Side-chain changes in a minibinder against papillomavirus E6

The target is protein E6 from Papillomaviridae.

Target sequence: MERLLPHNLEDYCRVFAISFFEIRMPCLFCKFTVPTVDLASFHCKQLRLVWRDSACFACCGKCIRLLAKHEFDHYCICVCKGTTLEHLCKKDLASVIVRCVECLSLLDFAEKLYCDRKGLPFYLVRTHWRNCCRNCLRKDDWEQCEY

Starting binder sequence: FFSPANAALVRESESPAEFAEILRRNARYIDAPSEPFARALDELLEGDPEQREEILEFLREVRAQ

Predicted starting complex, target first:
């Protein structure tokens, strides 16, 4: 039974035969029900559902940001360039898992390349690589140069 | 809550050897999630394979040199 417990929201819906919009799931940290938009975001970030006994938890957007900030503030070890990161990991930048320092979104290759080209350093937070996703970079008004 | 003082001492490394020295000075952070908050984060990120192993392998290789 336990080894069949779903760890993502798609499998959760399948196993429990409910629609995504019917999910009522508490946040692991604040214990409030996670809003549907935050559950969608959680799924897109490929974060893992957490089980405590028979209770299943996700994480709301506010707590994700607080968690990311807490981890950075307490566990940031160093920064490096993309070339140093590739040397350390023995992988091309495209293959290295990097999450956003603010929201934990997975960065795609274009985002990682943009960060490297713009001189935005890659942070090592414990054993996790961090930089900025395009959505969080938009908060710094870099998008305003469009038509 | 963001604390610039905690992150202010982090330097960009110019070489693998310099980077490894920085990691050694801060080794307590690499693989010691003793507090419940850090362990919970690790559960949320459990689907991110091999990142920890990559860091640990790098440290072993530099140490052997």
């Amino acid at each position: 039974m336990e080894r069949l417990l779903p760890h993502n929201l798609e499998d959760y819906c399948r196993v429990f035969a409910i629609s995504f919009f019917e999910i009522r799931m508490p946040c692991l940290f604040c214990k409030f029900t996670v809003p549907t938009v935050d559950l969608a975001s959680f799924h897109c970030k490929q974060l893992r559902l957490v089980w405590r006994d028979s209770a299943c938890f996700a994480c709301c957007g506010k707590c994700i940001r607080l968690l990311a900030k807490h981890e950075f503030d307490h566990y940031c070890i160093c920064v490096c360039k993309g070339t140093t990161l590739e040397h350390l990991c023995k992988k091309d930048l495209a293959s290295v898992i990097v999450r956003c320092v603010e929201c934990l979104s997975l960065l795609d290759f274009a985002e990682k390349l943009y960060c490297d080209r713009k001189g935005l350093p890659f942070y090592l937070v414990r054993t996790h690589w961090r930089n900025c996703c395009r959505n969080c970079l938009r908060k710094d008004d870099w998008e305003q140069c469009e038509y | 809550f963001f604390s610039p003082a905690n992150a202010a001492l982090v330097r960009e490394s110019e070489s693998p050897a310099e980077f490894a020295e920085i990691l050694r000075r801060n080794a307590r952070y690499i693989d010691a999630p003793s507090e419940p908050f850090a362990r919970a984060l690790d559960e949320l990120l459990e689907g991110d394979p091999e990142q920890r192993e990559e860091i640990l392998e790098f440290l072993r290789e530099v140490r052997a040199q």

All structures here are computed, and the effect of each change is inferred from how a prediction model rates the interface, not measured.

Variant 1. We begin with Ala5→Lys/Glu12→Val, which is predicted to bind more tightly than the starting design and becomes the current lead. In the binder's loop after helix 1, Glu12 rests against target Val79. Its replacement, Val12, lies against target Cys78 and forms a backbone hydrogen bond with Val79, as binder Val10 now does too. Lys5 only grazes target Asp73. Valine favors an extended backbone, which may help the loop pair with this target strand, though neither change is tested alone.

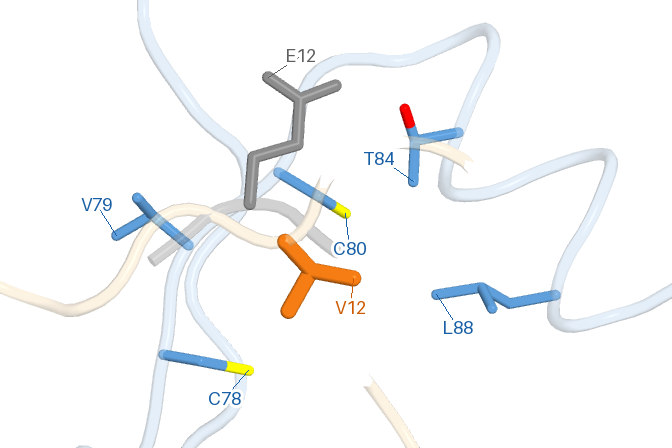
Glu12→Val near target Cys78 and Val79, with the old binder overlaid on the new pose, the old side chain gray, the new one orange and target residues blue. Here and below, any dashes link polar atoms that lie close in one sampled model; the text counts only contacts that most of the models share.

Variant 2. Pro16→Arg leaves predicted binding about the same. In helix 2, the proline touches target His87, whereas arginine hydrogen-bonds to the backbone of target Leu88 and lies along Lys90. Bringing like charges together may cancel the benefit of the new bond. We keep proline.

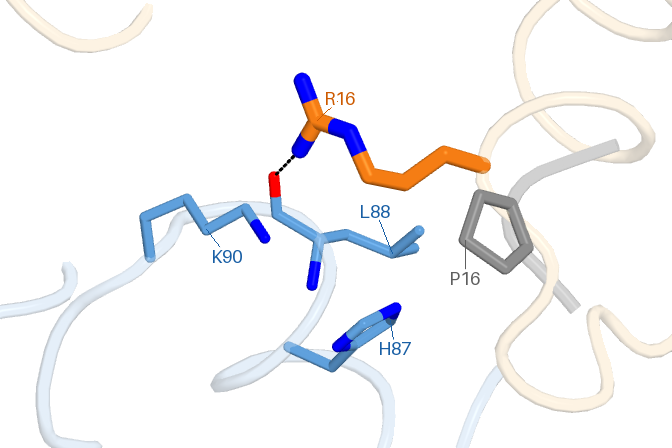
Pro16→Arg beside target His87, Leu88 and Lys90.

Variant 3. With Ile30→Tyr/Asp48→Leu, the binder is predicted to bind far more weakly, and both changes are dropped. In the current lead, Ile30 in helix 2 contacts target Ile77, and the loop residue Asp48 forms a salt bridge with target Arg99. Leucine cannot make that bridge, and tyrosine may be too bulky, but the variant cannot be placed reliably on the target, so both explanations are tentative.

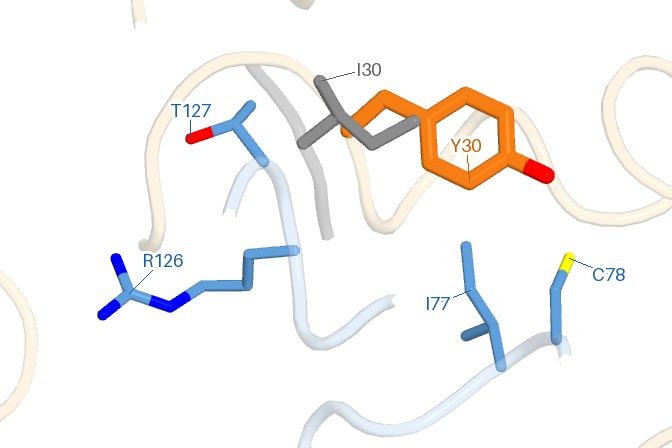
Ile30→Tyr with target Ile77, Cys78, Arg126 and Thr127.

Variant 4. Ser13→Ile is predicted to bind more tightly and joins the current lead. The loop serine only brushes target Thr84, while isoleucine settles against target Cys78 and makes a backbone hydrogen bond with Val79. The neighboring backbone bond to Val79 passes from binder Val10 to Arg11. A hydrophobic, beta-branched side chain plausibly anchors the loop in a better alignment along the target strand.

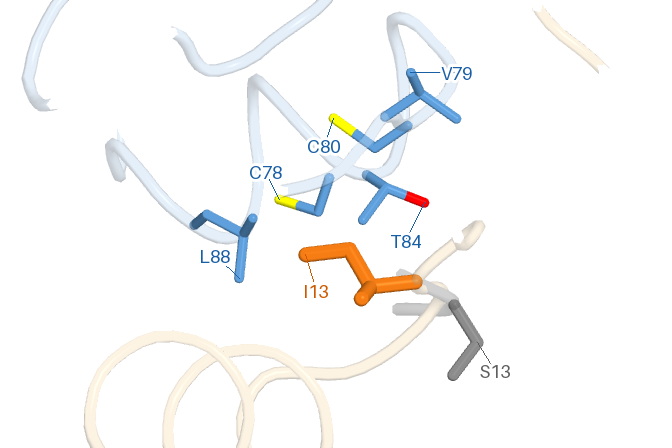
Ser13→Ile near target Cys78, Val79 and Thr84.

Variant 5. Leu44→Met makes little difference to predicted binding, so leucine stays. From helix 3, it sits among target Phe29, Phe42, Val50 and Cys59, with its backbone bonded to that of Arg48. Methionine preserves all this and also reaches target Leu28 and Ala58. Leucine apparently fills this hydrophobic pocket well enough already.

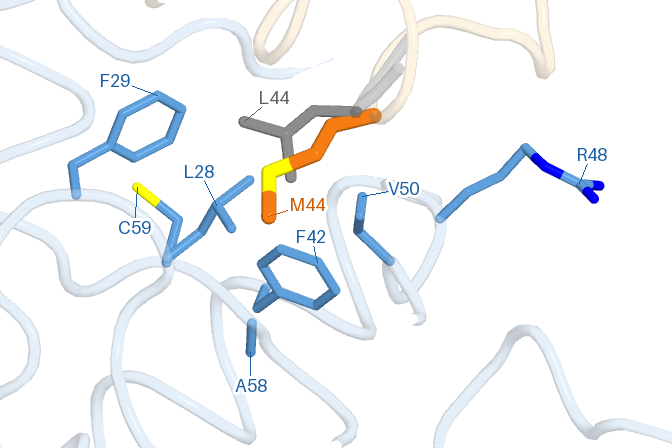
Leu44→Met among target Leu28, Phe29, Phe42, Val50, Ala58 and Cys59.

Variant 6. Next is Ile13→Thr/Glu14→Met, which is predicted to bind much more weakly and is discarded. Thr13 gives up isoleucine's contact with target Cys78 and its backbone bond to Val79. Binder Arg11 also lets go of Val79, and the binder shifts position. Met14, like the glutamate before it, hardly reaches the target. Loss of the strand pairing is the likely cause, although the two changes are not separated.

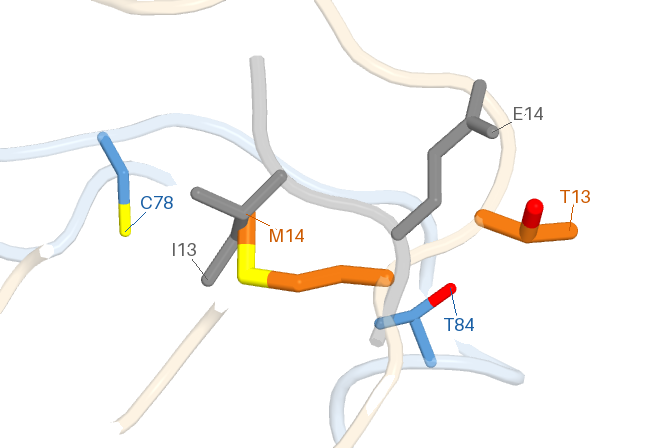
Ile13→Thr/Glu14→Met near target Cys78 and Thr84, with the old binder overlaid on the new pose.

Variant 7. For Ser3→Val/Pro4→Ser, predicted binding is essentially unchanged, and the current lead stands. Near the binder's amino terminus, position 3 skims target Phe72 either way, while position 4 trades a faint touch on target Tyr123 for firmer contact with Phe72. These peripheral contacts seem to matter little.

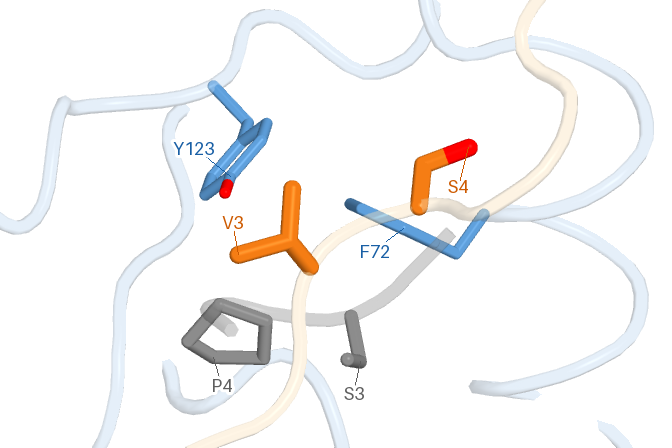
Ser3→Val/Pro4→Ser near target Phe72 and Tyr123, with the old binder overlaid on the new pose.

Variant 8. Leu45→Tyr is predicted to bind about as tightly as the current lead and is not kept. At the end of helix 3, leucine lies against target Arg99 and His128. Tyrosine extends to target Leu47 and Leu104 as well, and hydrogen-bonds to Glu71 and Arg130. However, binder Asp42 loses its hydrogen bond to His128, which may offset those gains.

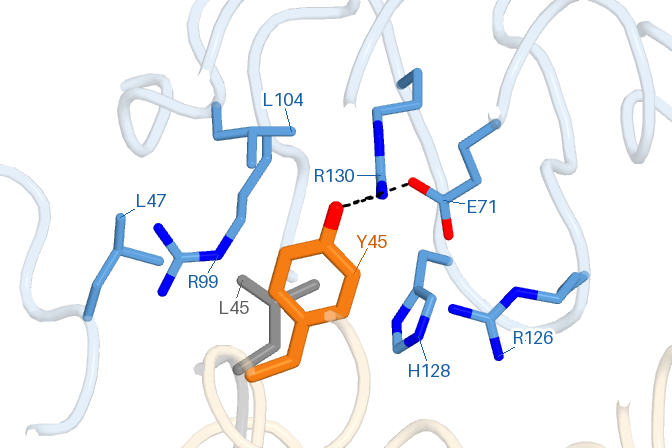
Leu45→Tyr among target Glu71, Arg99, His128 and Arg130.

Variant 9. Predicted binding holds level with Val10→Glu/Leu45→Met, and neither change is adopted. Glu10 abandons valine's contacts with target Cys76, Cys78 and Val79, but binder Ala8 and Arg11 move onto Cys76 and Cys78, perhaps compensating. Met45 retains leucine's partners and adds target Leu104.

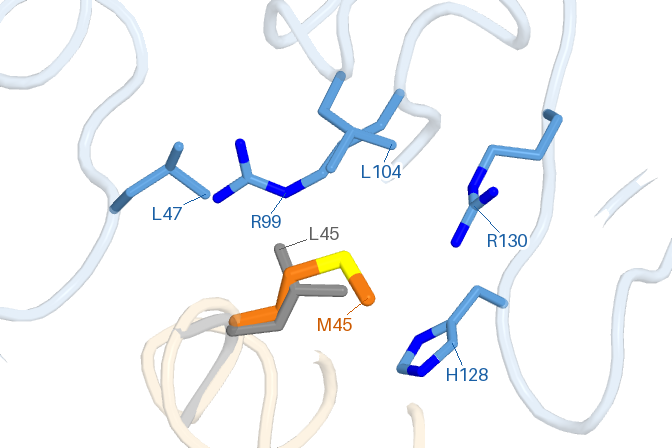
Leu45→Met beside target Arg99, Leu104 and His128.

Variant 10. Ile13→Pro/Tyr29→Phe is predicted to bind more weakly, so we set it aside. Proline has no amide hydrogen to donate, and the backbone bonds from binder positions 11 and 13 to target Val79 disappear. In helix 2, Phe29 keeps tyrosine's contact with target Tyr75 and adds Ile77 and Arg126. The disrupted loop looks the likelier cause, but this pair cannot establish that.

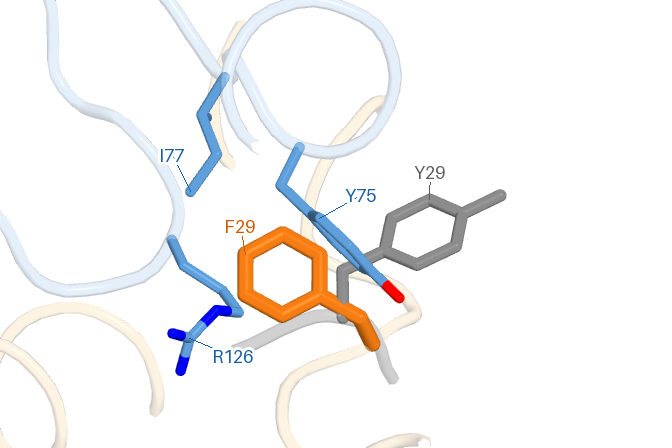
Tyr29→Phe beside target Tyr75, Ile77 and Arg126.

Variant 11. A binder carrying Lys5→Tyr/Phe19→Ile is predicted to bind more weakly and goes no further. Tyr5 finds target Tyr123, where lysine has no lasting partner. In helix 2, Phe19 spans target Leu88, Leu124 and Trp129, while the smaller isoleucine reaches only Thr84 and Leu88. Binder Arg11 also loses its backbone bond to target Val79. Either loss could outweigh the new tyrosine contact.

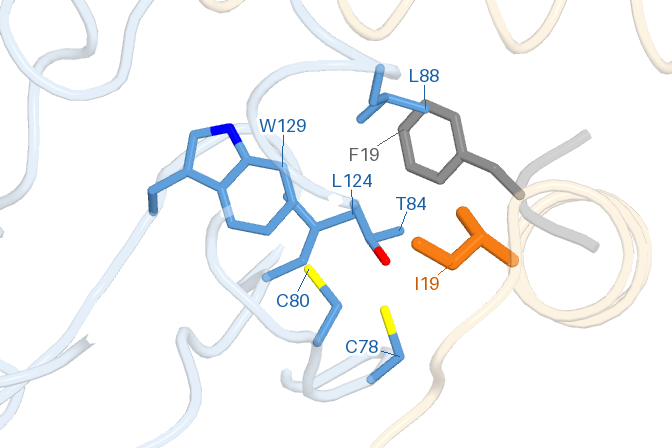
Phe19→Ile among target Thr84, Leu88, Leu124 and Trp129.

Variant 12. Ile22→Tyr is predicted to bind more weakly, and isoleucine stays. Both side chains reach from helix 2 to target Ile77 and Cys78, and tyrosine even adds a hydrogen bond to the Ile77 backbone. Yet binder Phe19, Asn26 and Tyr29 lose touch with target Trp129, Ile77 and Tyr75, respectively. The large ring probably keeps the rest of the helix from seating closely.

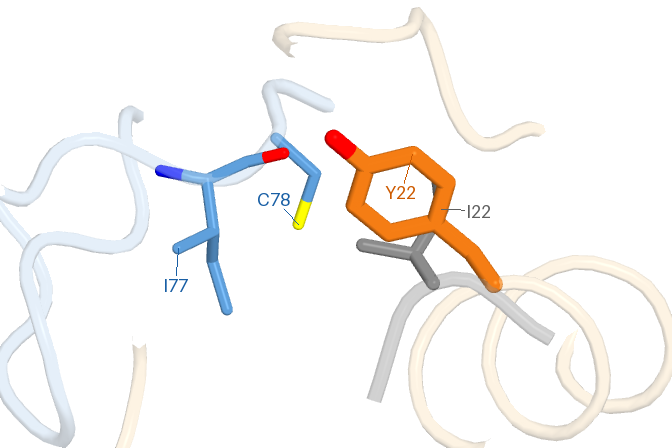
Ile22→Tyr beside target Ile77 and Cys78.

Variant 13. With Ala27→Leu/Glu35→Asp, the design is predicted to bind more tightly and takes over as the current lead. In the loop before helix 3, Glu35 hydrogen-bonds to target Tyr75. The shorter aspartate bonds to both Tyr75 and His70 and nestles against them, suggesting a better fit to this polar site. Position 27 makes no persistent target contact before or after, though leucine could contribute through the binder's own fold.

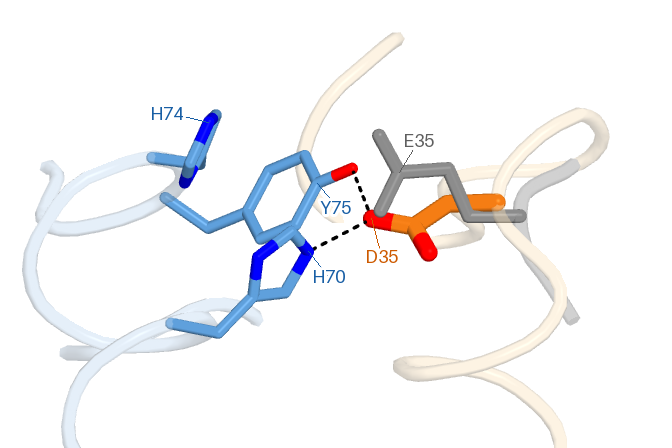
Glu35→Asp near target His70, His74 and Tyr75.

Variant 14. Phe37→Tyr has no clear effect on predicted binding, so phenylalanine remains. Either ring in helix 3 lies against target Phe29, Leu67 and His70. The added hydroxyl finds no hydrogen-bond partner on the target, which suggests that the ring does the work.

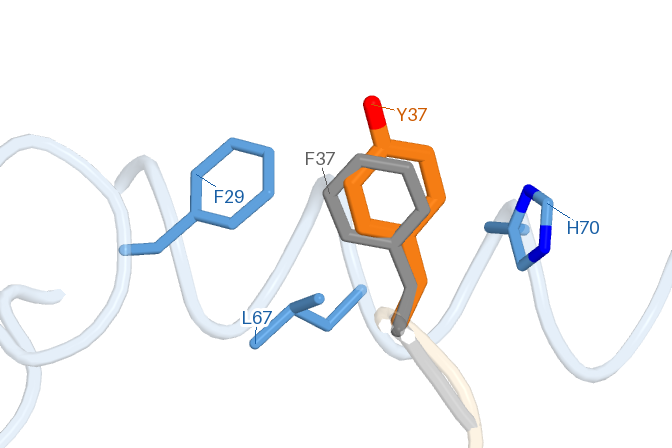
Phe37→Tyr against target Phe29, Leu67 and His70.

Variant 15. The combination Glu14→Asp/Pro49→Arg/Ile55→Leu is predicted to bind more tightly, and all three changes enter the current lead. In helix 4, Leu55 adds target Leu124 to isoleucine's contact with Thr127. Position 14 still only grazes target Thr84, and position 49 stays without a steady partner. Elsewhere, binder Gln51 gains a hydrogen bond to target Lys91, while binder Glu46 and Glu61 lose salt bridges. Better hydrophobic fit at 55 is plausible, but no single change can claim the gain.

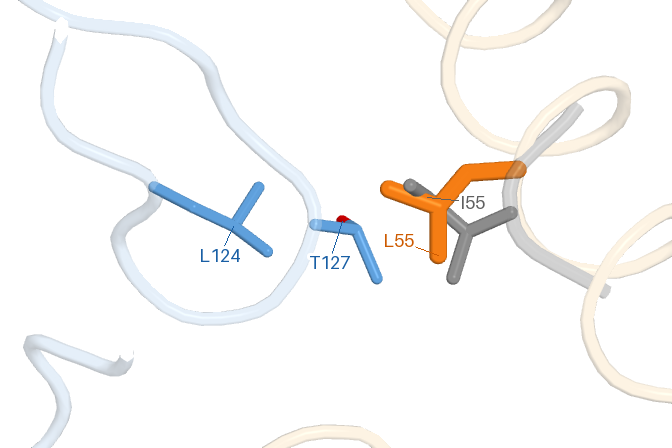
Ile55→Leu beside target Leu124 and Thr127.

Variant 16. Ile13→Thr/Leu55→Tyr is predicted to bind far more weakly and is rejected. Threonine again loses the hold on target Cys78 and Val79, and the neighboring backbone bond slips from binder Arg11 back to Val10. Tyr55 keeps target Thr127 but loses Leu124. Threonine is beta-branched like isoleucine, so branching alone seems insufficient at 13, although the tyrosine may share the blame.

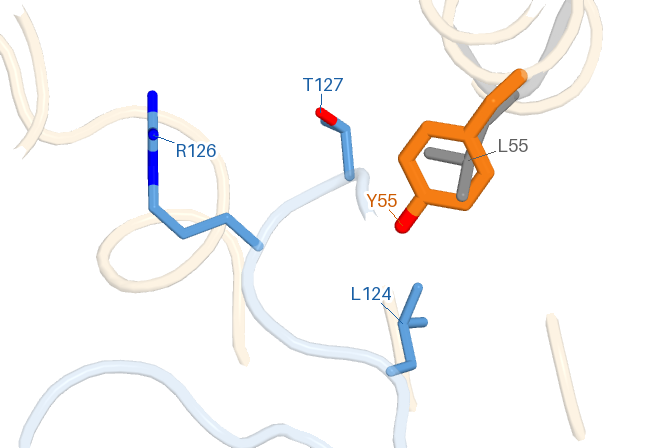
Leu55→Tyr near target Leu124, Arg126 and Thr127.

Variant 17. After Leu44→Phe, predicted binding is much as before, and we retain leucine. The ring keeps the contacts with target Phe42, Val50 and Cys59 and adds Leu28, Phe29 and Ala58, with the backbone bond to Arg48 intact. As with methionine, the pocket appears to accept a different hydrophobic shape without rewarding the extra contact.

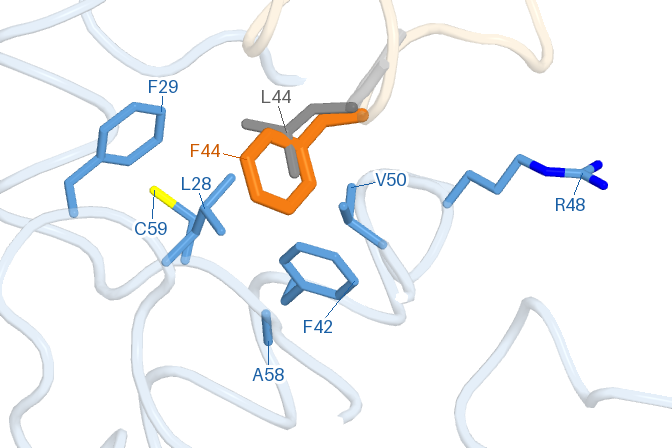
Leu44→Phe among target Leu28, Phe29, Phe42, Val50, Ala58 and Cys59.

Variant 18. Val10→Leu is predicted to bind on a par with the current lead and is not carried forward. Both loop residues touch target Cys76, but leucine exchanges Cys78 for Val79 and Tyr123. This looks like an even trade at a tolerant position.

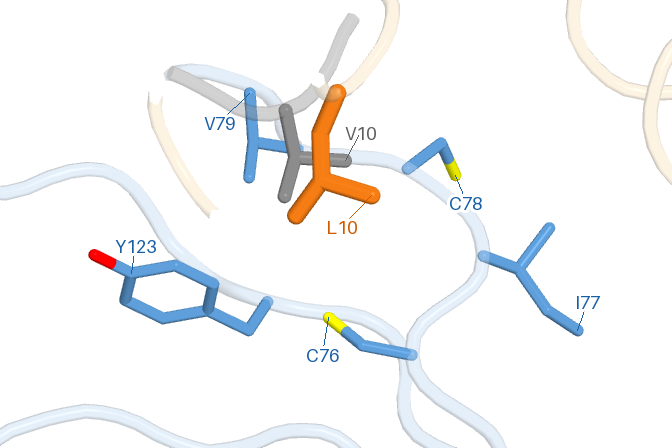
Val10→Leu near target Cys76, Cys78, Val79 and Tyr123.

The best design overall is variant 15, which is predicted to bind far more tightly than the start and has a confidently modelled interface. It carries Ala5→Lys/Glu12→Val/Ser13→Ile/Glu14→Asp/Ala27→Leu/Glu35→Asp/Pro49→Arg/Ile55→Leu.

Final binder sequence: FFSPKNAALVRVIDSPAEFAEILRRNLRYIDAPSDPFARALDELLEGDREQREELLEFLREVRAQ

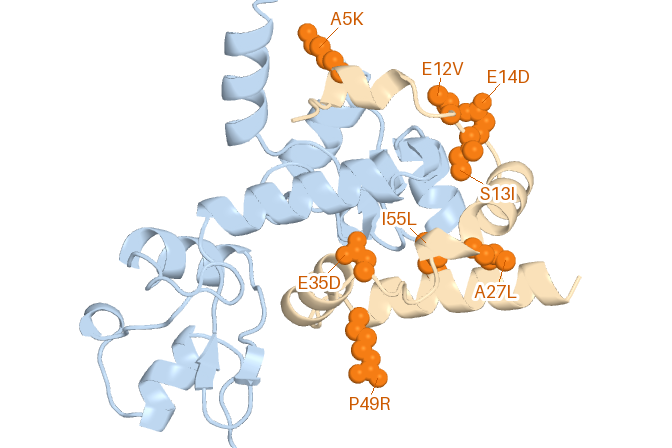
The whole final complex, with the target pale blue, the binder pale orange and the side chains that differ from the start as orange spheres.

So what does E6 want from a binder? Most clearly, the predictions favor a loop that pairs with target Val79 through the backbones of binder residues 11 and 13, with hydrophobic Ile13 against target Cys78. Along helix 2, they favor aromatic Phe19 against target Leu88, Leu124 and Trp129, and compact Ile22 against Ile77 and Cys78. A short acidic residue at binder position 35 appears to suit target His70 and Tyr75, and leucine at 55 appears to suit Leu124 and Thr127, though each arrives alongside other changes.

On helix 3, the favored designs offer a ring at 37 and hydrophobic residues at 44 and 45, where leucine is enough and larger side chains bring no predicted gain. Around these, binder Asp42, Glu43, Asp48 and Glu54 form modelled salt bridges with target Arg126, Arg52, Arg99 and Lys91, respectively, although none is tested alone.

The predictions disfavor tyrosine at binder position 22 and, on the evidence of paired changes, threonine or proline at 13, isoleucine at 19, tyrosine at 55, and Ile30→Tyr/Asp48→Leu. They favor preserving the backbone pairing and the close seating of helix 2 over adding contacts for their own sake.